Biochemist: What surface does the binder cover on this transposase IS200-like domain-containing protein from Lentisphaerota?

Target: MTHRCHDRKFLLKFIGDRRRYIELLRQMSRSYKVDILGYMVTSNHVHLLLWARDPAEISEGLRFLEGTAAQKYNRRKGRSGSFWSGRYKSTLIQDGFHLGRCMFYIDLNMVRNGQVDHPREWFGSSYVETSGKRKRSLIVNRDLLIRKTGHSSEEEFTSWYENTLKEKIRRKELAREPFWSESLAVGDKEWVSGIASRIHLGKKELSRAEPSSSGKSLKVREEPASYYVKGGKRSNQALSRAL

Starting binder: MKKITFDEFDKKVKKELKKLKKEIKKIKEKDEDSEIALLSAIEKFKDKIEKLLKKYKPDNNDKFFFYIYLSIRIKEALLDGDDELYVLIDIDFS

Computed backbone of the complex, before any changes:
């Protein structure tokens, strides 16, 4: 039975499916004390950059999102006895520079994949909200994002955001950076070490993230280095095996 | 094994999470190497959740997102709850 196997890889294949998922994100953002700082919804992947003072709100909001999304999808597609095996990762991100770097990484996803030339061209991107071009029915908490990336005004942030996107695309600073989706935490060396120590995962080797561009000069060498630590093969596998 | 409702499942899961948080706090207060004890506590917690899942029998979509939920709650318990968290969630539907 071959044609059904192909369809299972692309649960959000149609733009209508992606639009419905984005509407659920809006409902989550209004119902829970969790802020969405960015999103990227593709045919087979979702990237969510989230913040909360209480981590339980993140998990409760995601639980609402998954319950509602799965119910509506299965009903609309007429699925029964179906299964799917997705993979998920959750990575802790330090605020400031590292949060901004993460934001650009997810915003450039479809440019990196060659599907569009700019994030503005992808409906599933939060770019239209982050850039300030959309003023109504917002999902992204732009004011929080501006402050947590270290900017003091909307104008400063918007100029920086647009210029940085433009320069990354022009310089082809689009390399894959698997550490965003494969790590326990990403941030300054001291911060990442503190997270690893507090979780008591034993001594873990910290890794330094390489800049996405090389050989092109100027502003890249002024950026602080990002460090990351993996959750360890056992910690991720233990969660999956037990669950 | 009798099936339980979502509300019963949810209540029992949250009760086990509270127990896990309390046990982790006690382990960290001891003046000794706590890694083995923490892993044992987490494994015991996961065993109890597995039994609850067999009674609740969620479909695969619900189970998938429930695992995301648990991953975050276990990290919260290990970090002892005082941190503001910025989290990248990466979901692959393939």
């Amino acid at each position: 039975m071959t044609h059904r196997c192909h369809d299972r890889k692309f649960l959000l294949k149609f733009i209508g499916d992606r639009r419905r998922y984005i509407e659920l994100l809006r409902q989550m953002s209004r119902s829970y004390k969790v802020d969405i700082l960015g999103y990227m919804v593709t045919s087979n992947h979702v990237h969510l950059l989230l913040w909360a003072r209480d981590p339980a709100e993140i998990s409760e909001g995601l639980r609402f999102l998954e319950g509602t999304a799965a119910q509506k999808y299965n009903r609309r597609k007429g699925r029964s006895g179906s299964f799917w095996s997705g993979r998920y990762k959750s990575t802790l991100i330090q605020d400031g520079f590292h949060l901004g770097r993460c934001m650009f990484y997810i915003d450039l996803n479809m440019v990196r994949n060659g599907q569009v030339d700019h994030p503005r061209e992808w409906f599933g991107s939060s770019y239209v909200e982050t850039s300030g071009k959309r003023k109504r029915s917002l999902i992204v908490n732009r004011d929080l994002l501006i402050r947590k990336t270290g900017h003091s005004s909307e104008e400063e942030f918007t100029s920086w955001y647009e210029n940085t996107l433009k320069e990354k695309i022009r310089r082809k600073e689009l390399a894959r950076e698997p550490f965003w989706s494969e790590s326990l935490a990403v941030g300054d060396k001291e911060w990442v070490s503190g997270i690893a120590s507090r979780i008591h995962l034993g001594k873990k080797e910290l890794s330094r993230a390489e800049p996405s561009s090389s050989g092109k000069s100027l502003k890249v060498r002024e950026e602080p280095a990002s460090y990351y630590v993996k959750g360890g093969k056992r910690s991720n596998q233990a969660l999956s095996r037990a669950l | 094994m009798k099936k339980i409702t979502f509300d019963e499942f949810d209540k029992k899961v949250k009760k086990e999470l509270k127990k896990l948080k309390k046990e982790i706090k006690k382990i960290k207060e001891k003046d000794e190497d706590s890694e083995i004890a923490l892993l044992s506590a987490i494994e015991k917690f996961k065993d109890k959740i597995e039994k609850l899942l067999k009674k609740y029998k969620p479909d695969n979509n619900d189970k998938f997102f429930f695992y995301i939920y648990l991953s975050i709650r276990i990290k919260e318990a290990l970090l002892d709850g005082d941190d503001e968290l910025y989290v990248l969630i990466d979901i692959d539907f393939s």

Structural biologist: It covers exposed strand edges and the neighbouring helices. The binder's last strand pairs with target strands on both sides, while its third helix lies across target Ser59 and Tyr88. All structures and effects on binding here come from computation, not measurement.

Biochemist: What happens with glutamate in place of the binder's Asp59, lysine for Asn61, methionine for Glu84 and arginine for Leu88?

Structural biologist: Predicted binding is reduced, and no reliable pose emerges. Leu88 sat against target Ile93, Cys102 and Trp180, where a charge probably fits poorly. Glu84's salt bridge to target Arg53 is also forfeited, so the cause is uncertain.

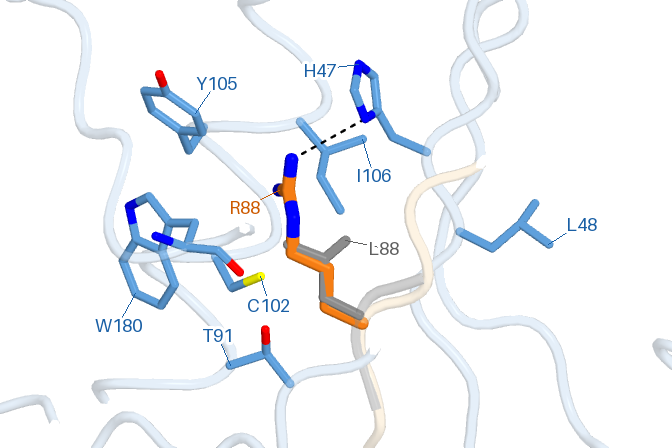
Arginine replacing Leu88 near target Cys102, Ile106 and Trp180, with the old side chain gray, the new orange and target residues blue. Only one of the repeated predictions is pictured each time, with dashes for its possible hydrogen bonds; some don't hold up in repeat predictions, and the text doesn't count them.

Biochemist: And leucine in place of Lys46, in the second helix?

Structural biologist: Predicted binding is essentially unchanged. Leucine gives up a hydrogen bond to the target's Ala238 backbone but still touches Ala238 and Leu239, suggesting that bond is dispensable.

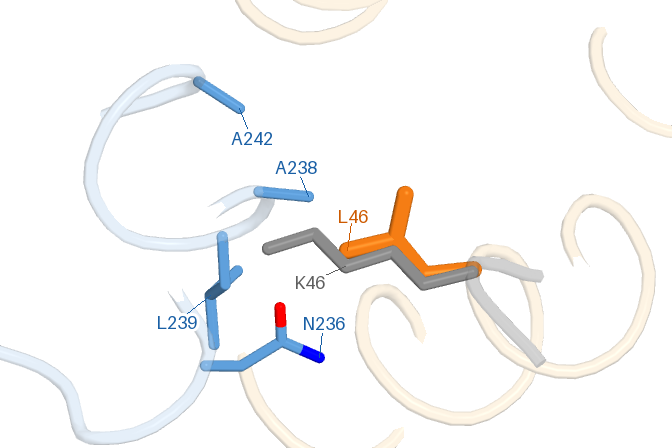
Leucine replacing Lys46 beside target Ala238, Leu239 and Ala242.

Biochemist: Asparagine in place of Arg73, in the third helix?

Structural biologist: The predicted effect is neutral. Arginine rested against target Ala56 and Ser59, but the variant's pose is too uncertain to interpret.

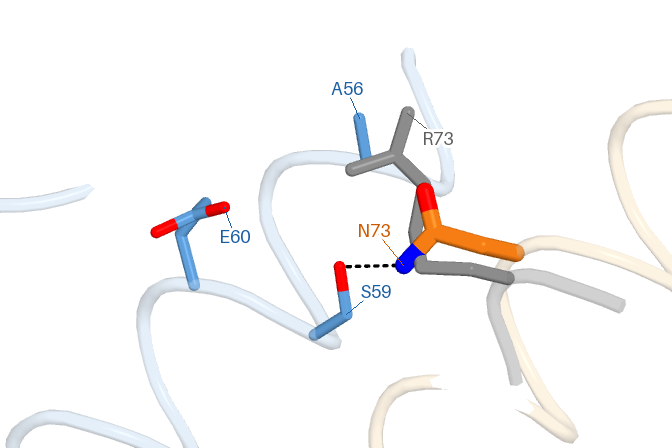
Asparagine replacing Arg73 near target Ala56, Ser59 and Glu60.

Biochemist: Proline in place of Asp62, in the preceding loop?

Structural biologist: Predicted binding stays about level. Neither residue contacts the target steadily, though binder Tyr69 loses its hydrogen bond to target Glu60.

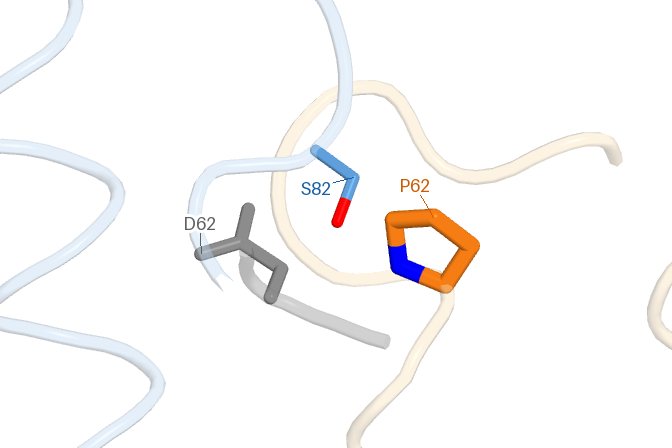
Proline replacing Asp62 near target Ser82, with the old binder overlaid on the new pose.

Biochemist: What about asparagine in place of both Asp10 and Phe65, aspartate for Asn60 and phenylalanine for Leu79?

Structural biologist: The set is predicted to destabilize the complex, leaving no trustworthy pose. Asp10 had paired with target Arg63, Phe65 met target Trp84, and Leu79 met target Arg198 and Ile199. Disturbing any of these could matter.

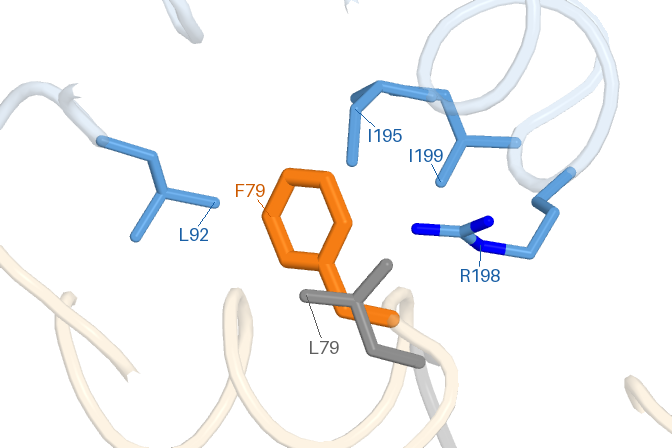
Phenylalanine replacing Leu79 near target Ile195, Arg198 and Ile199.

Biochemist: Isoleucine in place of Tyr86, on the last strand?

Structural biologist: Predicted binding is improved, making this the current lead. Isoleucine loses the hydrogen bond to target Lys148 but keeps backbone pairing with target Ile93 and contact with the target's Trp51 and Leu99. Beta-branched residues favor strands, which may explain the gain.

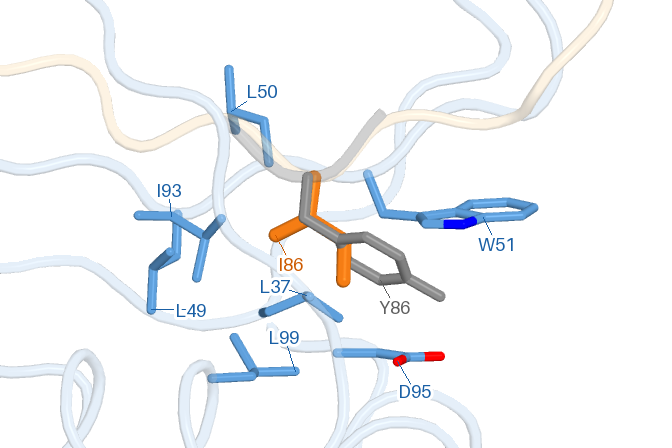
Isoleucine replacing Tyr86 among target Trp51, Ile93 and Leu99.

Biochemist: Now, in the third helix, glutamine in place of Phe64, leucine for both Phe65 and Ile72, and arginine for Glu76?

Structural biologist: Predicted binding is greatly improved, and all four join the current lead. The pose shifts. Gln64 hydrogen-bonds to the backbone of target Gly86 and Tyr88, which phenylalanine's ring cannot do. Position 65 moves from around target Trp84 to target Leu62, Arg63 and Tyr88, and position 72 from target Ser59 to Pro55 and Ile58. Arg76 removes a negative charge near target Asp54 and bonds to the target's Arg53 backbone. No single substitution can be credited.

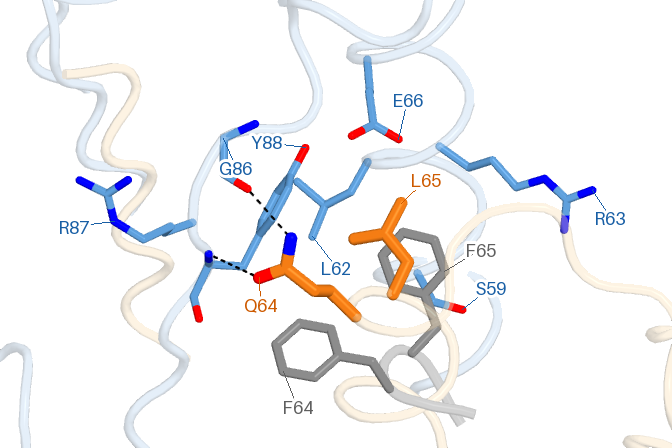
Leucine replacing Phe65 and glutamine replacing Phe64 near target Leu62, Gly86 and Tyr88, with the old binder overlaid on the new pose.

Biochemist: Glutamine in place of Tyr67, alanine for Tyr69, tyrosine for Arg73 and serine for Asp90?

Structural biologist: The predicted effect is negative. Position 69 leaves target Pro55 and Ala56, position 73 loses its salt bridge to target Asp54, and position 90 trades a hydrogen bond with target Ser181 for one with His47. Binder Gln64 also loses its bonds to the target backbone. Each loss may contribute.

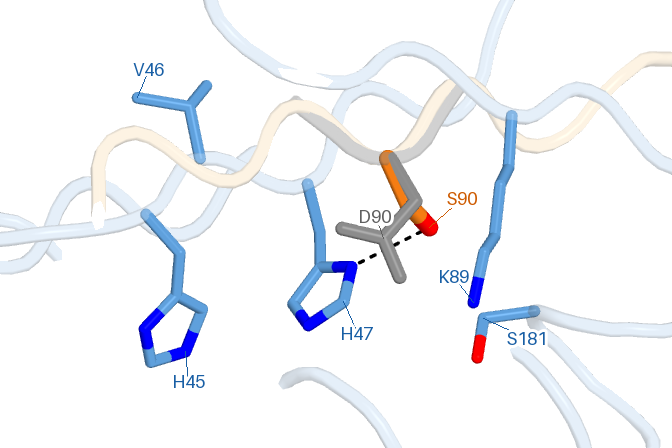
Serine replacing Asp90 near target His45, His47 and Ser181.

Biochemist: Tyrosine in place of Phe6, valine for Leu53, phenylalanine for Leu78 and threonine for Ser94?

Structural biologist: Together they reduce predicted binding. Thr94 adds hydrogen bonding to target Arg87, but position 6 leaves target Ala56 and position 78 leaves target Ile199. The lost nonpolar contact may outweigh the gain.

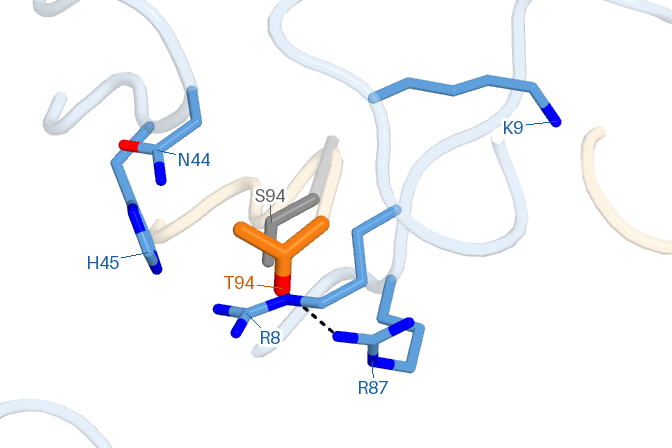
Threonine replacing Ser94 near target Asn44 and Arg87.

Biochemist: Arginine in place of Glu35, leucine for Arg73, phenylalanine for Leu85 and lysine for Leu88?

Structural biologist: This variant is predicted to destabilize the complex. Lys88 bonds to target Ser181 but puts a charge among the target's nonpolar Ile93, Ile106 and Trp180, plausibly a cost. The salt bridge to target Asp54 goes and Phe85 adds bulk, so blame cannot be assigned.

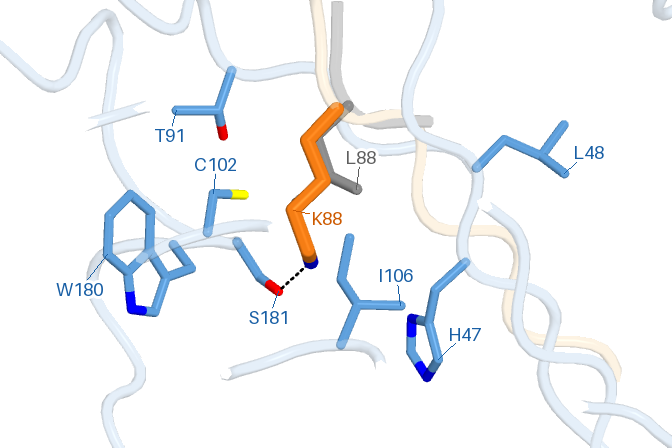
Lysine replacing Leu88 near target Ile106, Trp180 and Ser181.

Biochemist: Arginine alone in place of Ile91, on the last strand?

Structural biologist: Predicted binding is sharply reduced. Arginine keeps the backbone pairing and gains a salt bridge to target Glu66, but loses isoleucine's side-chain contact with target Val46. The site probably needs a compact hydrophobic residue.

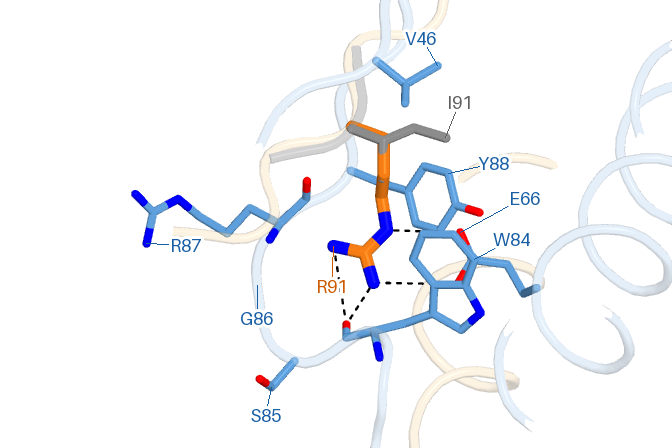
Arginine replacing Ile91 near target Val46, Glu66 and Tyr88.

Biochemist: Glutamate in place of Leu38, in the second helix?

Structural biologist: The predicted effect is positive, and this becomes the current lead. Leucine only grazed target Arg198, whereas glutamate forms a salt bridge with it. That apparently outweighs losing binder Arg76's hydrogen bond to target Arg53.

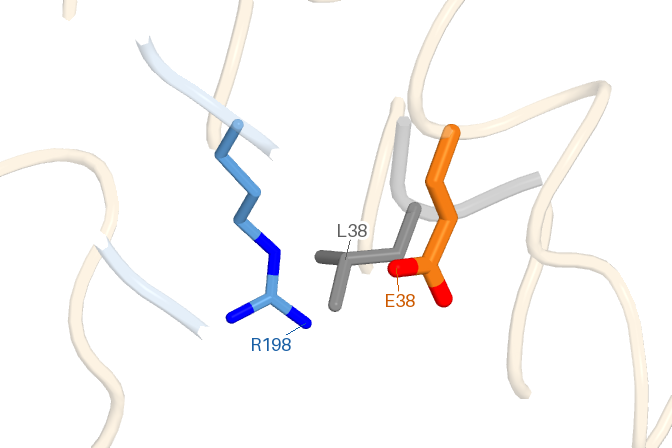
Glutamate replacing Leu38 beside target Arg198.

Biochemist: Phenylalanine in place of Leu85, this time alone?

Structural biologist: It is predicted to destabilize the complex strongly. The ring keeps leucine's contacts with target Pro55 and Leu92 and adds Ala52 and Ile58, yet binder Gln64 loses its bond to target Gly86. The extra bulk may nudge the third helix out of place.

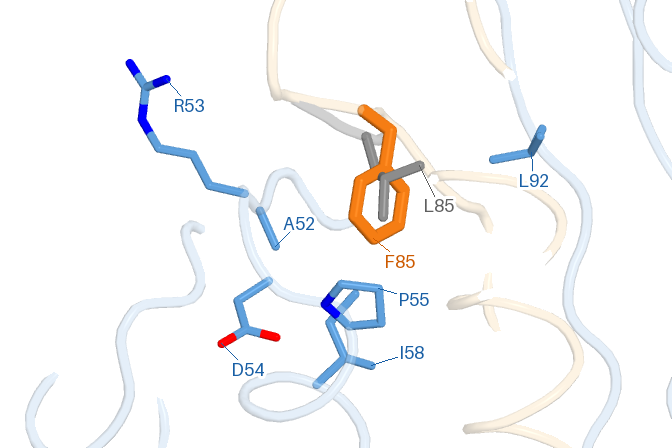
Phenylalanine replacing Leu85 among target Pro55, Ile58 and Leu92.

Biochemist: Tyrosine in place of Phe93, just beyond the strand?

Structural biologist: Predicted binding is much the same. The ring stays among target Leu11, Leu12 and Trp84, and its hydroxyl bonds to target Glu66. Losses elsewhere, including binder Asp90's bond to target Ser181, may offset that.

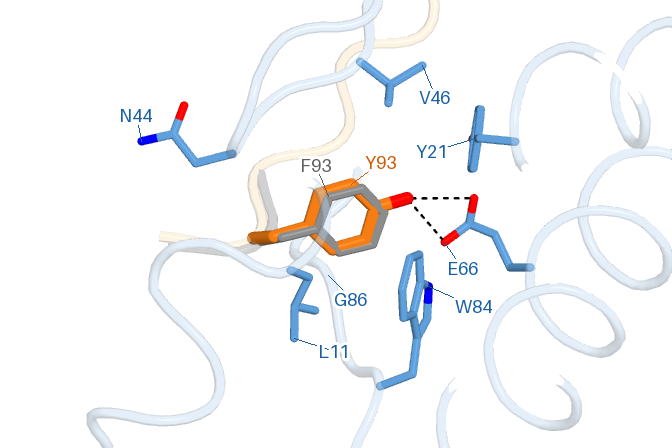
Tyrosine replacing Phe93 near target Leu11, Glu66 and Trp84.

Biochemist: Isoleucine in place of Glu43, in the second helix?

Structural biologist: The predicted effect is negligible. Both touch target Leu201, so a more hydrophobic side chain seems to add little.

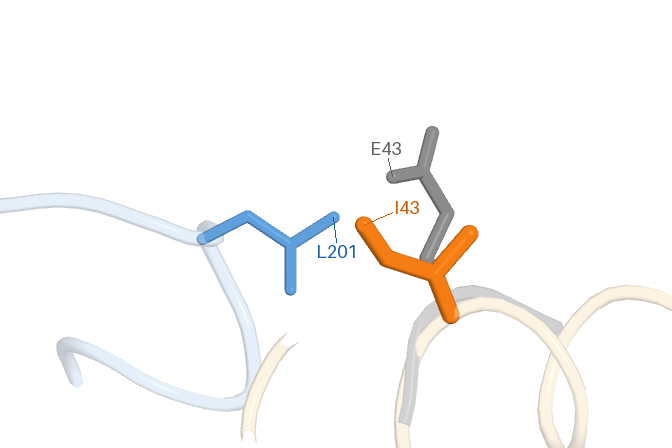
Isoleucine replacing Glu43 beside target Leu201.

Biochemist: Glutamate in place of Asn60, in the loop before the third helix?

Structural biologist: Predicted binding is reduced. Asparagine only brushed target Arg63, and glutamate has no steady partner. Binder Leu88 and Ile91 lose some nonpolar contact, but the local contacts don't explain why.

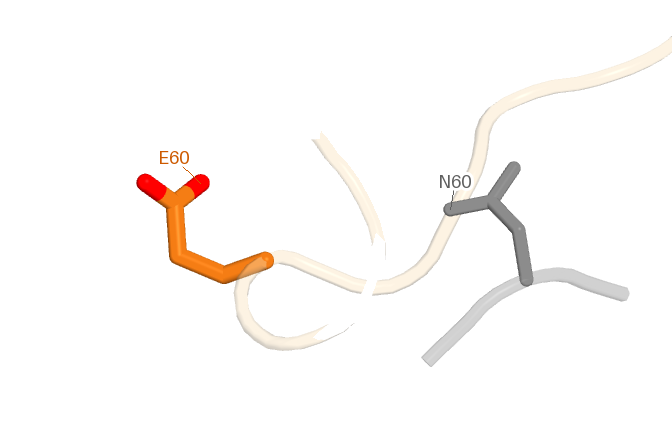
Glutamate replacing Asn60, with the old binder overlaid on the new pose and no target residue close enough to draw.

Biochemist: Which design comes out best?

Structural biologist: The one carrying Glu38, Gln64, Leu65, Leu72, Arg76 and Ile86. Its predicted binding is greatly improved over the start, with a confidently modelled interface.

Final binder: MKKITFDEFDKKVKKELKKLKKEIKKIKEKDEDSEIAELSAIEKFKDKIEKLLKKYKPDNNDKQLFYIYLSLRIKRALLDGDDELIVLIDIDFS

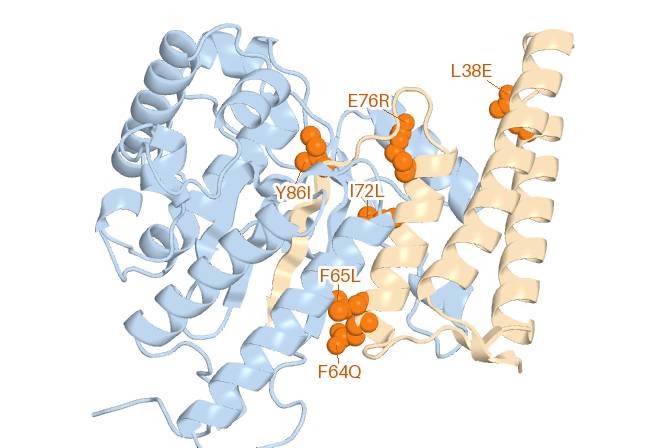
The whole final complex, with the target pale blue, the binder pale orange and side chains differing from the start as orange spheres.

Biochemist: So what does this target want from a binder?

Structural biologist: The predictions favor a strand, binder residues 85 to 92, paired with target strands on both sides. It carries aliphatic side chains: leucine at 85, isoleucine at 86 and 91, and probably leucine at 88. Just beyond, position 93 accepts phenylalanine or tyrosine.

On the helices, they favor glutamate at 38 opposite target Arg198 and, as a group, Gln64 bonding to the target backbone, Leu65 and Leu72 on nonpolar patches, and Arg76 replacing an acid near target Asp54.

They disfavor phenylalanine at 85, arginine at 91, glutamate at 60 and, less certainly, positive charge at 88. An added contact is a poor bargain in these models when it disturbs the surrounding fit.